# Designing a minibinder for a MarR family transcriptional regulator

The target is a DNA-binding MarR family transcriptional regulator.

Target sequence: MAHADYKYHEDMDKVLHKHGVSKPIYRIMTVLREHQPASIGALAEVALTKRSTVSRIIDRMLEQGLVTTEANPEDNRITEVTLTPAGQQTLRKLTPIVGRQFVRATEGISERDIANLLKTLQKISQNLSKLPIE

Starting binder sequence: SKEMKDFFKSTFPFLLPFLYDHFRSGGGLTPDEFKLFEKFVAAVNRGDKKRASELAKEMMKTKSLYLQILATLYDIVMKLEQ

The two are predicted to dock like this:
């Protein structure tokens, strides 16, 4: 499980880089597609990373023309981020490519394999519930 | 372990947009299952943890092994955050 996830994760990074984006940039683009405009704080929370890291990613996306930023009209300390038309077009081009990578990554994995994966994950979740956290 | 925690935290947020695009292109969910999945993705993307947890519980009740795996992964990530 862990090894297969690492390989899938690295292969996807290579595909995305061929199209000029990193995994963190792609992740932020998909959040923006659904919920733009979004603050840097909101993006950091969803991406499970630091605000400073998101800010650097946004700066890079600005340089690439993928997003614009505006101060929130009700609180000018909050920066809101929106995809540009070029950013939307880039994401639209990546969507089918990413979809094909998922099919490729799951080739040869049976329903029995998937069911066993679920059982393993459920056991991990159960064990985490039993941990004494003081 | 730290390695297990890092693995789950890095994998789950990266996996959602790929699954969304796969299922949107006809990846074997019923219309009701896809609507449920779509609501879950939206709740996660806006950071609504309470709603995402409620929707994950509903995803566990579906016949879709993929939705059940996704819900279980979300539960693991949330427990590791605590």
């Amino acid at each position: 499980m862990a090894h297969a996830d690492y390989k899938y994760h690295e292969d996807m990074d290579k595909v995305l880089h061929k199209h000029g984006v990193s995994k963190p940039i792609y992740r932020i683009m998909t959040v923006l597609r659904e919920h733009q405009p979004a603050s840097i704080g909101a993006l950091a929370e969803v991406a499970l990373t630091k605000r400073s890291t998101v800010s650097r990613i946004i700066d890079r996306m600005l340089e690439q023309g993928l997003v614009t930023t505006e101060a929130n009209p009700e609180d000018n300390r909050i920066t809101e981020v929106t995809l540009t038309p070029a950013g939307q077009q880039t994401l639209r081009k990546l969507t089918p490519i990413v979809g094909r990578q998922f099919v490729r990554a799951t080739e040869g994995i049976s329903e029995r394999d998937i069911a066993n994966l679920l059982k393993t994950l459920q056991k991990i979740s159960q064990n985490l519930s039993k941990l004494p956290i003081e | 372990s730290k390695e297990m925690k890092d693995f789950f935290k890095s994998t789950f947020p990266f996996l959602l947009p790929f699954l969304y695009d796969h299922f949107r292109s006809g990846g074997g969910l019923t219309p009701d299952e896809f609507k449920l999945f779509e609501k879950f993705v939206a709740a996660v993307n806006r950071g609504d943890k309470k709603r995402a947890s409620e929707l994950a519980k509903e995803m566990m009740k579906t016949k879709s092994l993929y939705l059940q795996i996704l819900a279980t992964l979300y539960d693991i990530v949330m427990k590791l955050e605590q």

Every structure and outcome described here is a prediction from a structural model, plausible but not verified by measurement.

1. With F to H at position 7 and L to V at position 16, the binder likely ranks below the running best, which is the starting design. Both positions lie in the binder's first helix, and neither original residue holds a steady contact with the target. The variant cannot be placed on the target with confidence, so its contacts offer no explanation. Both edits reduce hydrophobic bulk, which might unsettle the binder's own fold, but their effects cannot be separated here. Neither is kept.

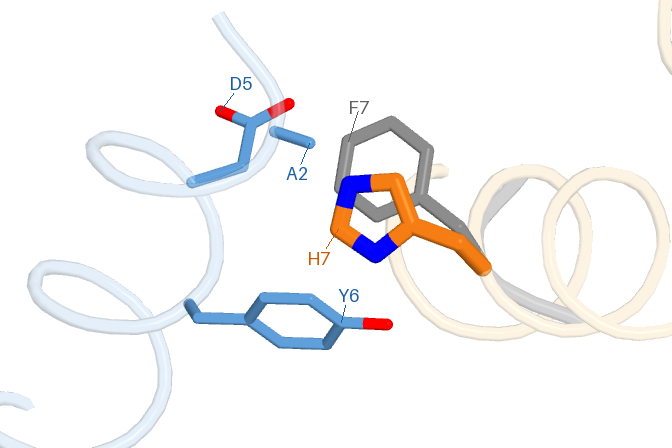
F to H at position 7, with the variant laid onto the earlier pose near target A2, D5 and Y6; in the close-ups, old side chains are gray, new ones orange and target residues blue. In every panel, a dashed line is a polar contact in that particular model; a bond that most other predictions lack is treated as absent in the text.

2. Predicted affinity after F to M at position 14 and I to T at position 69 stands below that of the running best. Binder F14, in the first helix, rests against target M12 and K23, while binder I69, in the fourth, nestles among target L117, L118 and L121. The variant's binding mode is too uncertain to read. A small, polar threonine seems a poor match for a patch of leucines, though losing the aromatic ring at position 14 could matter as well. Both edits are dropped.

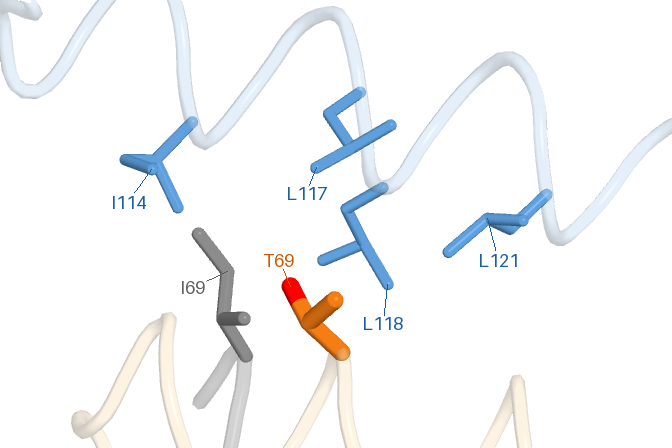
I to T at position 69, with target I114, L117, L118 and L121.

3. With N to Y at position 45, affinity for the target is estimated to be higher than that of the running best. In the binder's second helix, N45 only grazes target T30, V31, E34, H35 and V46. Tyrosine settles against target V31, E34 and V46, probably because its larger ring reaches surface that asparagine cannot cover in this pose. Binder Y20 also gains contact with target R33 and a hydrogen bond to target E34, and binder F18 meets target Q101. This design becomes the running best.

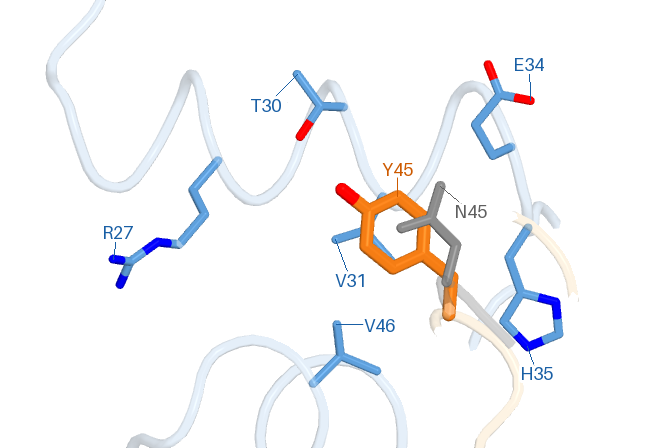
N to Y at position 45, with target R27, T30, V31, E34, H35 and V46.

4. With P to D at position 17, the binder likely ranks far above the running best. Binder P17, in the first helix, lies against target T30. Aspartate instead forms salt bridges with target K23 and R27, and its backbone hydrogen-bonds to R27. The whole pose shifts: binder F18 leaves target M12 and V98 for A105, binder P13 leaves target L48, and binder F14 and Y20 pick up target D5 and R27, respectively. Setting a negative charge beside these basic residues is the most plausible source of the gain, although removing a proline from a helix and reseating the binder may contribute. The edit is carried forward.

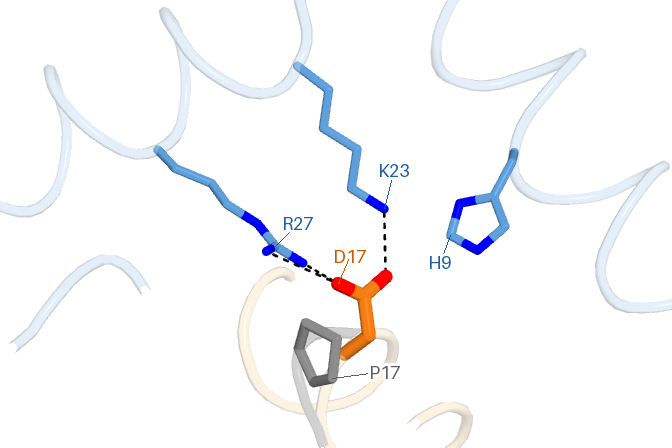
P to D at position 17, with the old binder laid onto the new pose beside target H9, K23 and R27.

5. Predicted affinity after E to D at position 38 stands below that of the running best. Binder E38, in the second helix, hydrogen-bonds to target H35, whereas aspartate only brushes target H35 and V46. Binder R24 also loses contact with target V31. Aspartate has the same charge but is one methylene shorter, so reach appears to be what matters here. E38 stays.

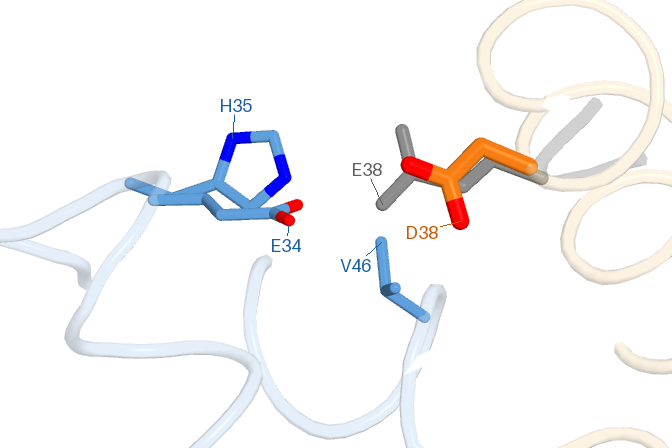
E to D at position 38, with target E34, H35 and V46.

6. The variant with L to H at position 65 has an estimated affinity lower than that of the running best. In the binder's fourth helix, both leucine and histidine lie against target I114 and A115, and the variant even adds a contact between binder L19 and target F102. No lost contact accounts for the drop. One possibility is that a polar ring pays a price for shedding water against this nonpolar surface. L65 stays.

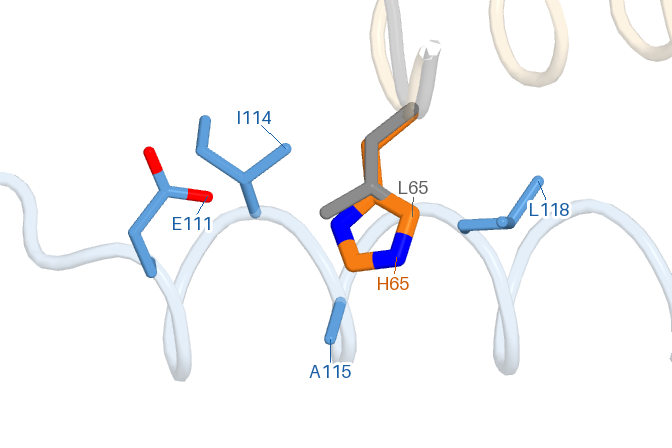
L to H at position 65, with target E111, I114, A115 and L118.

7. With R to N at position 46, the binder likely ranks below the running best. Either residue, in the binder's second helix, makes only glancing contact with target E45. The visible change is next door, where binder Y45 loses its contact with target T49 and its hydrogen bond to the backbone of target K50. Arginine may help position this helix through a loose attraction to the target's glutamate, which neutral asparagine cannot supply. The edit is dropped.

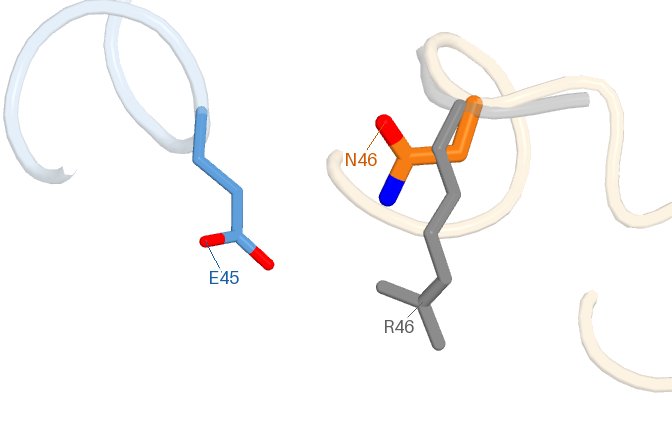
R to N at position 46, with target E45.

8. Predicted affinity after Q to S at position 82 stands about level with that of the running best. Q82, the binder's C-terminal residue, just skims target I133, and serine makes no lasting contact. So marginal a contact apparently contributes little. The running best is unchanged.

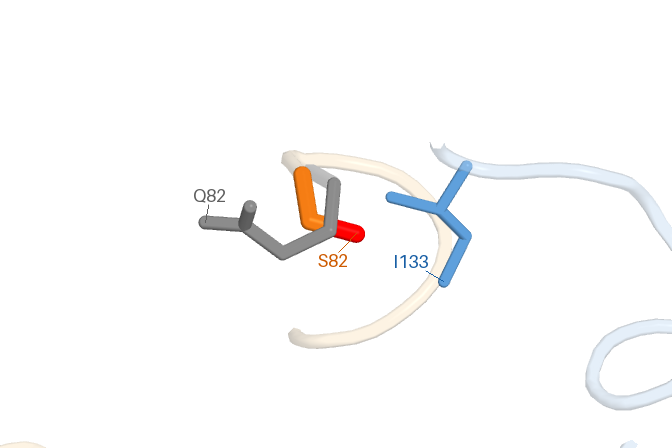
Q to S at position 82, with target I133.

9. With F to Y at position 8, affinity is estimated to be lower than that of the running best. Either ring, in the binder's first helix, leans on target I124, and the variant adds contact between binder E38 and target H35. These contacts do not explain the decline. Tyrosine differs only by a hydroxyl, which may be costly to bury without a hydrogen-bond partner. F8 stays.

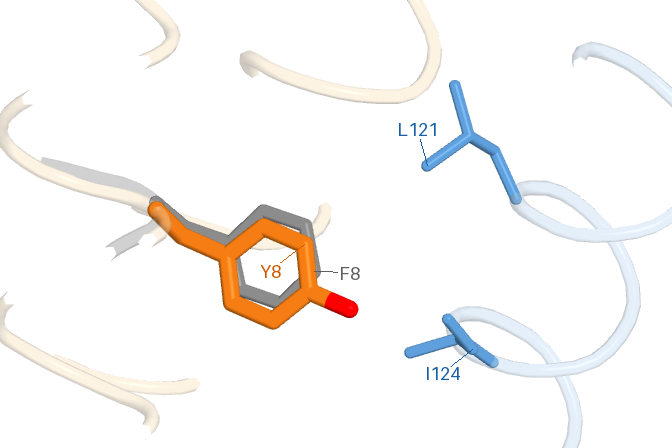
F to Y at position 8, with target L121 and I124.

10. With P to N at position 13 and Y to N at position 45, the binder likely ranks far above the running best. Position 13, in the binder's first helix, has no steady target contact before or after. In the shifted pose, binder Y45 lies against target E45, L48 and T49 and hydrogen-bonds to the backbone of T49 and K50. The restored asparagine instead hydrogen-bonds to the backbone of target A44, E45 and A47, while binder E38 and V41 gain packing against target H35 and V46, respectively. A compact amide may suit this end of a target helix, and losing another proline may steady the binder's first helix, but neither edit can take the credit alone. Tyrosine's advantage in design 3 arose in a different pose and need not carry over. Both edits are kept.

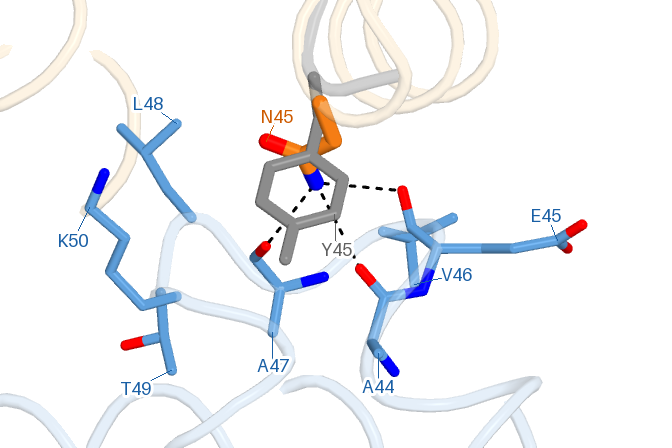
Y to N at position 45, with target A44, E45, V46, A47, L48, T49 and K50.

11. Predicted affinity after R to L at position 24 stands far below that of the running best. Binder R24, in the first helix, stretches along target T30 and V31, and its backbone hydrogen-bonds to target R33. Leucine retains the T30 contact and the hydrogen bond but misses V31. Binder D21 also leaves target M12, while binder A42 gains contact with target E45. Arginine's length probably matters, and perhaps its charge too, although it forms no salt bridge with the target. R24 stays.

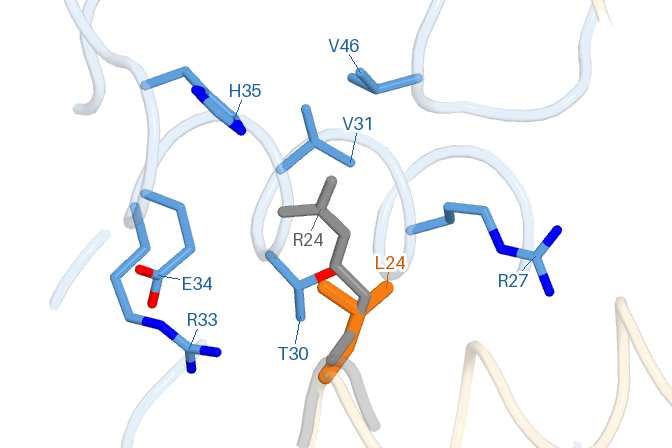
R to L at position 24, with target R27, T30, V31, R33, E34, H35 and V46.

12. The variant with L to G at position 65 has an estimated affinity close to that of the running best. Glycine gives up leucine's packing against target I114 and A115, leaving only a faint touch on I114. That packing therefore seems dispensable. Read alongside design 6, this suggests that an ill-suited side chain here costs more than having none. The running best keeps L65.

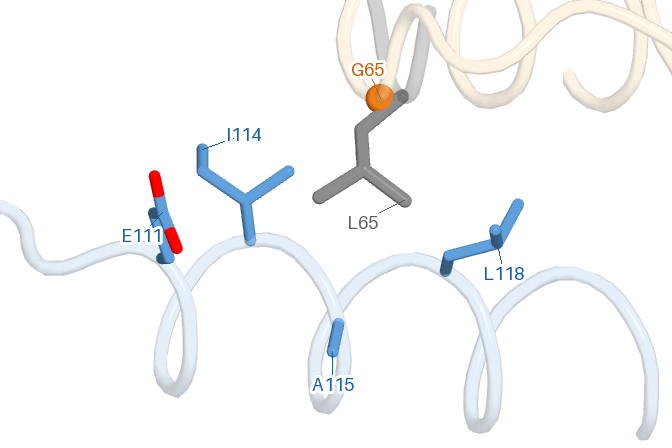
L to G at position 65, with target E111, I114, A115 and L118.

13. With M to Y at position 60, the binder likely ranks alongside the running best. Binder M60, in the third helix, scarcely reaches target Q122, whereas tyrosine both rests against it and hydrogen-bonds to it. The new contacts bring no clear benefit, perhaps because a hydrogen bond at the rim of an interface mostly replaces one to water. The edit is not kept.

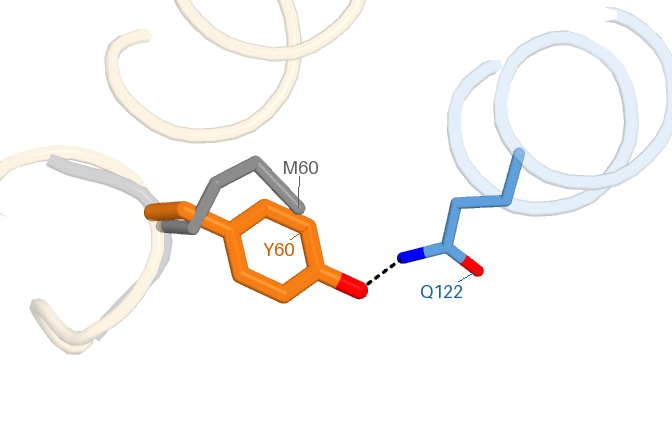
M to Y at position 60, with target Q122.

14. Predicted affinity after E to A at position 54 and Y to F at position 66 stands about level with that of the running best. Position 54, in the binder's third helix, stays clear of the target with either residue. In the fourth helix, F66 lies against target F102 and I114 just as Y66 does, suggesting that the ring does the work and the hydroxyl is optional. Binder N45 loses its hydrogen bond to the backbone of target A44, with no evident net cost. Neither edit is kept.

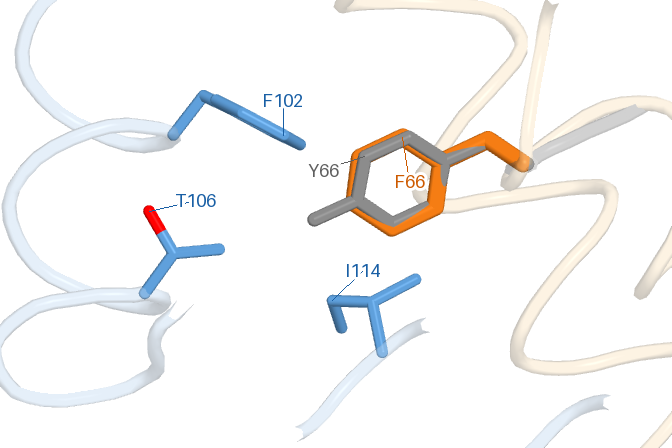
Y to F at position 66, with target F102, T106 and I114.

15. With L to V at position 16, affinity is estimated to be far lower than that of the running best. Although binder L16 had no steady contact in the starting design, it now sits against target L48, which the shorter valine hardly reaches. Binder Y20 also loses target L48, binder V41 loses target V46, and binder D21 loses target M12. New contacts from binder L19 to target F102 and binder A42 to target E45 do not compensate. Leucine seems to brace this whole region, and valine's branching near the backbone also suits a helix less well. L16 stays.

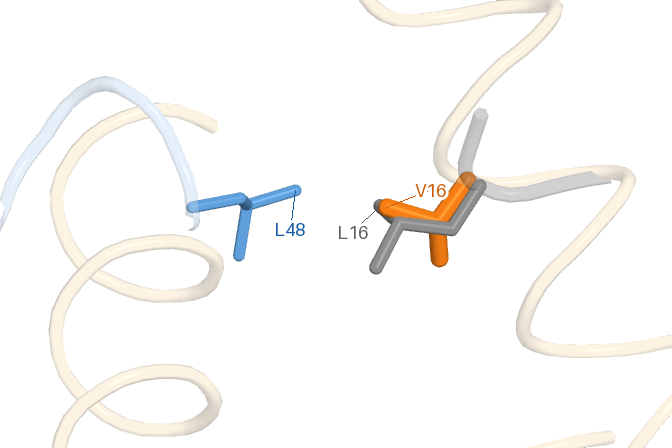
L to V at position 16, with target L48.

16. With D to W at position 17 and Y to K at position 20, the binder likely ranks far below the running best. Tryptophan lies against target H9 and R27 but forfeits aspartate's salt bridges to target K23 and R27 and the backbone hydrogen bond. Binder Y20, also in the first helix, contacts target R27, A47 and L48 and hydrogen-bonds to the backbone of V46 and L48, whereas lysine merely grazes L48. Contacts from binder L16 to target L48 and binder R24 to target V31 disappear too, as does the hydrogen bond from binder E38 to target H35. Removing a negative charge and adding a positive one near basic target residues is probably unfavorable, but the blame cannot be divided between the edits. Both are dropped.

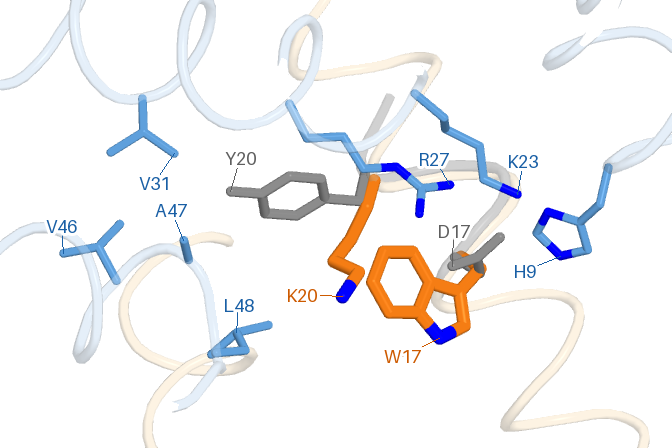
D to W at position 17 and Y to K at position 20, with target H9, K23, R27, V31, V46, A47 and L48.

17. Predicted affinity after D to E at position 17 stands about level with that of the running best. Glutamate keeps the salt bridge to target R27 and lies against R27 and L48. It gives up the bridge to target K23 and the backbone hydrogen bond to R27, and binder N45 loses its bond to the backbone of target A44. Unlike at position 38, either acid serves, suggesting that pairing with R27 matters more than exact length. D17 stays.

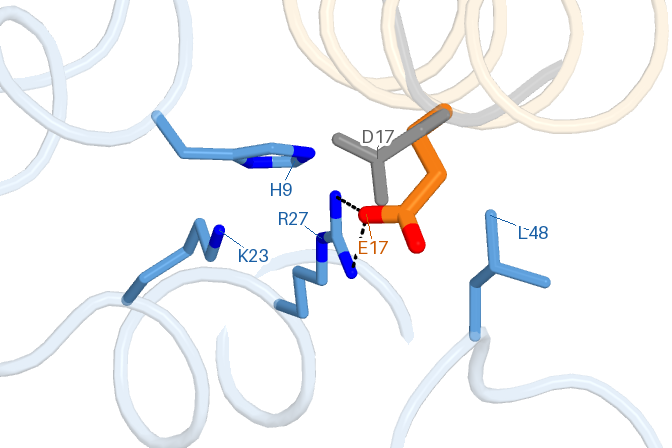
D to E at position 17, with target H9, K23, R27 and L48.

The best overall is design 10, which is predicted to bind far better than the starting design and has a confidently modelled interface. Because position 45 returns to asparagine, it differs from the start only by P to N at position 13 and P to D at position 17.

Final binder sequence: SKEMKDFFKSTFNFLLDFLYDHFRSGGGLTPDEFKLFEKFVAAVNRGDKKRASELAKEMMKTKSLYLQILATLYDIVMKLEQ

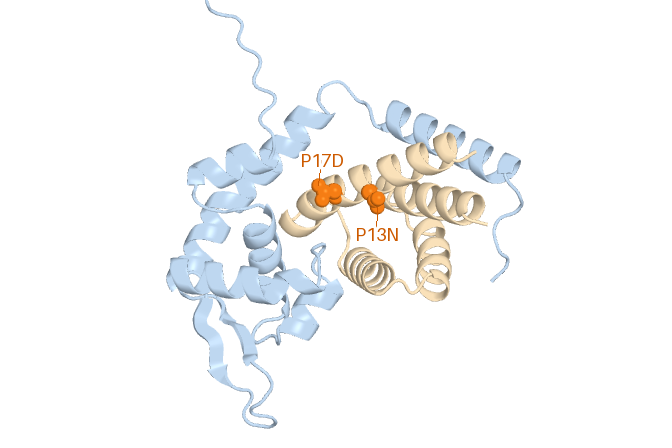
The whole final complex, with the target in pale blue, the binder in pale orange and the side chains that differ from the start as orange spheres.

The predictions favor a binder whose first helix presents an acidic residue at position 17 to target R27, with binder D21 pairing with the same arginine. Around it, they favor leucine at position 16 against target L48 and arginine at position 24 along target T30 and V31; valine and leucine, respectively, are costly substitutes. Binder Y20 links target R27 to the loop at A47 and L48, and is best retained along with the acid at position 17. In the second helix, the favored residues are glutamate at position 38, long enough to reach target H35, and asparagine at position 45 against the target's backbone, at least in this pose and together with binder N13. Arginine is preferred to asparagine at position 46.

The rest of the modelled interface is largely hydrophobic. Binder F18, H22 and Y66 gather around target F102, while binder F8, I69, T72, L73, I76 and L80 cover the target helix from L117 to L128, though most of these positions are not varied here. The predictions argue against adding polar groups at binder positions 8 and 65, beside nonpolar target surface. They tolerate glycine at position 65 and phenylalanine at position 66, and show little to gain from the edits tried at the peripheral positions 54, 60 and 82.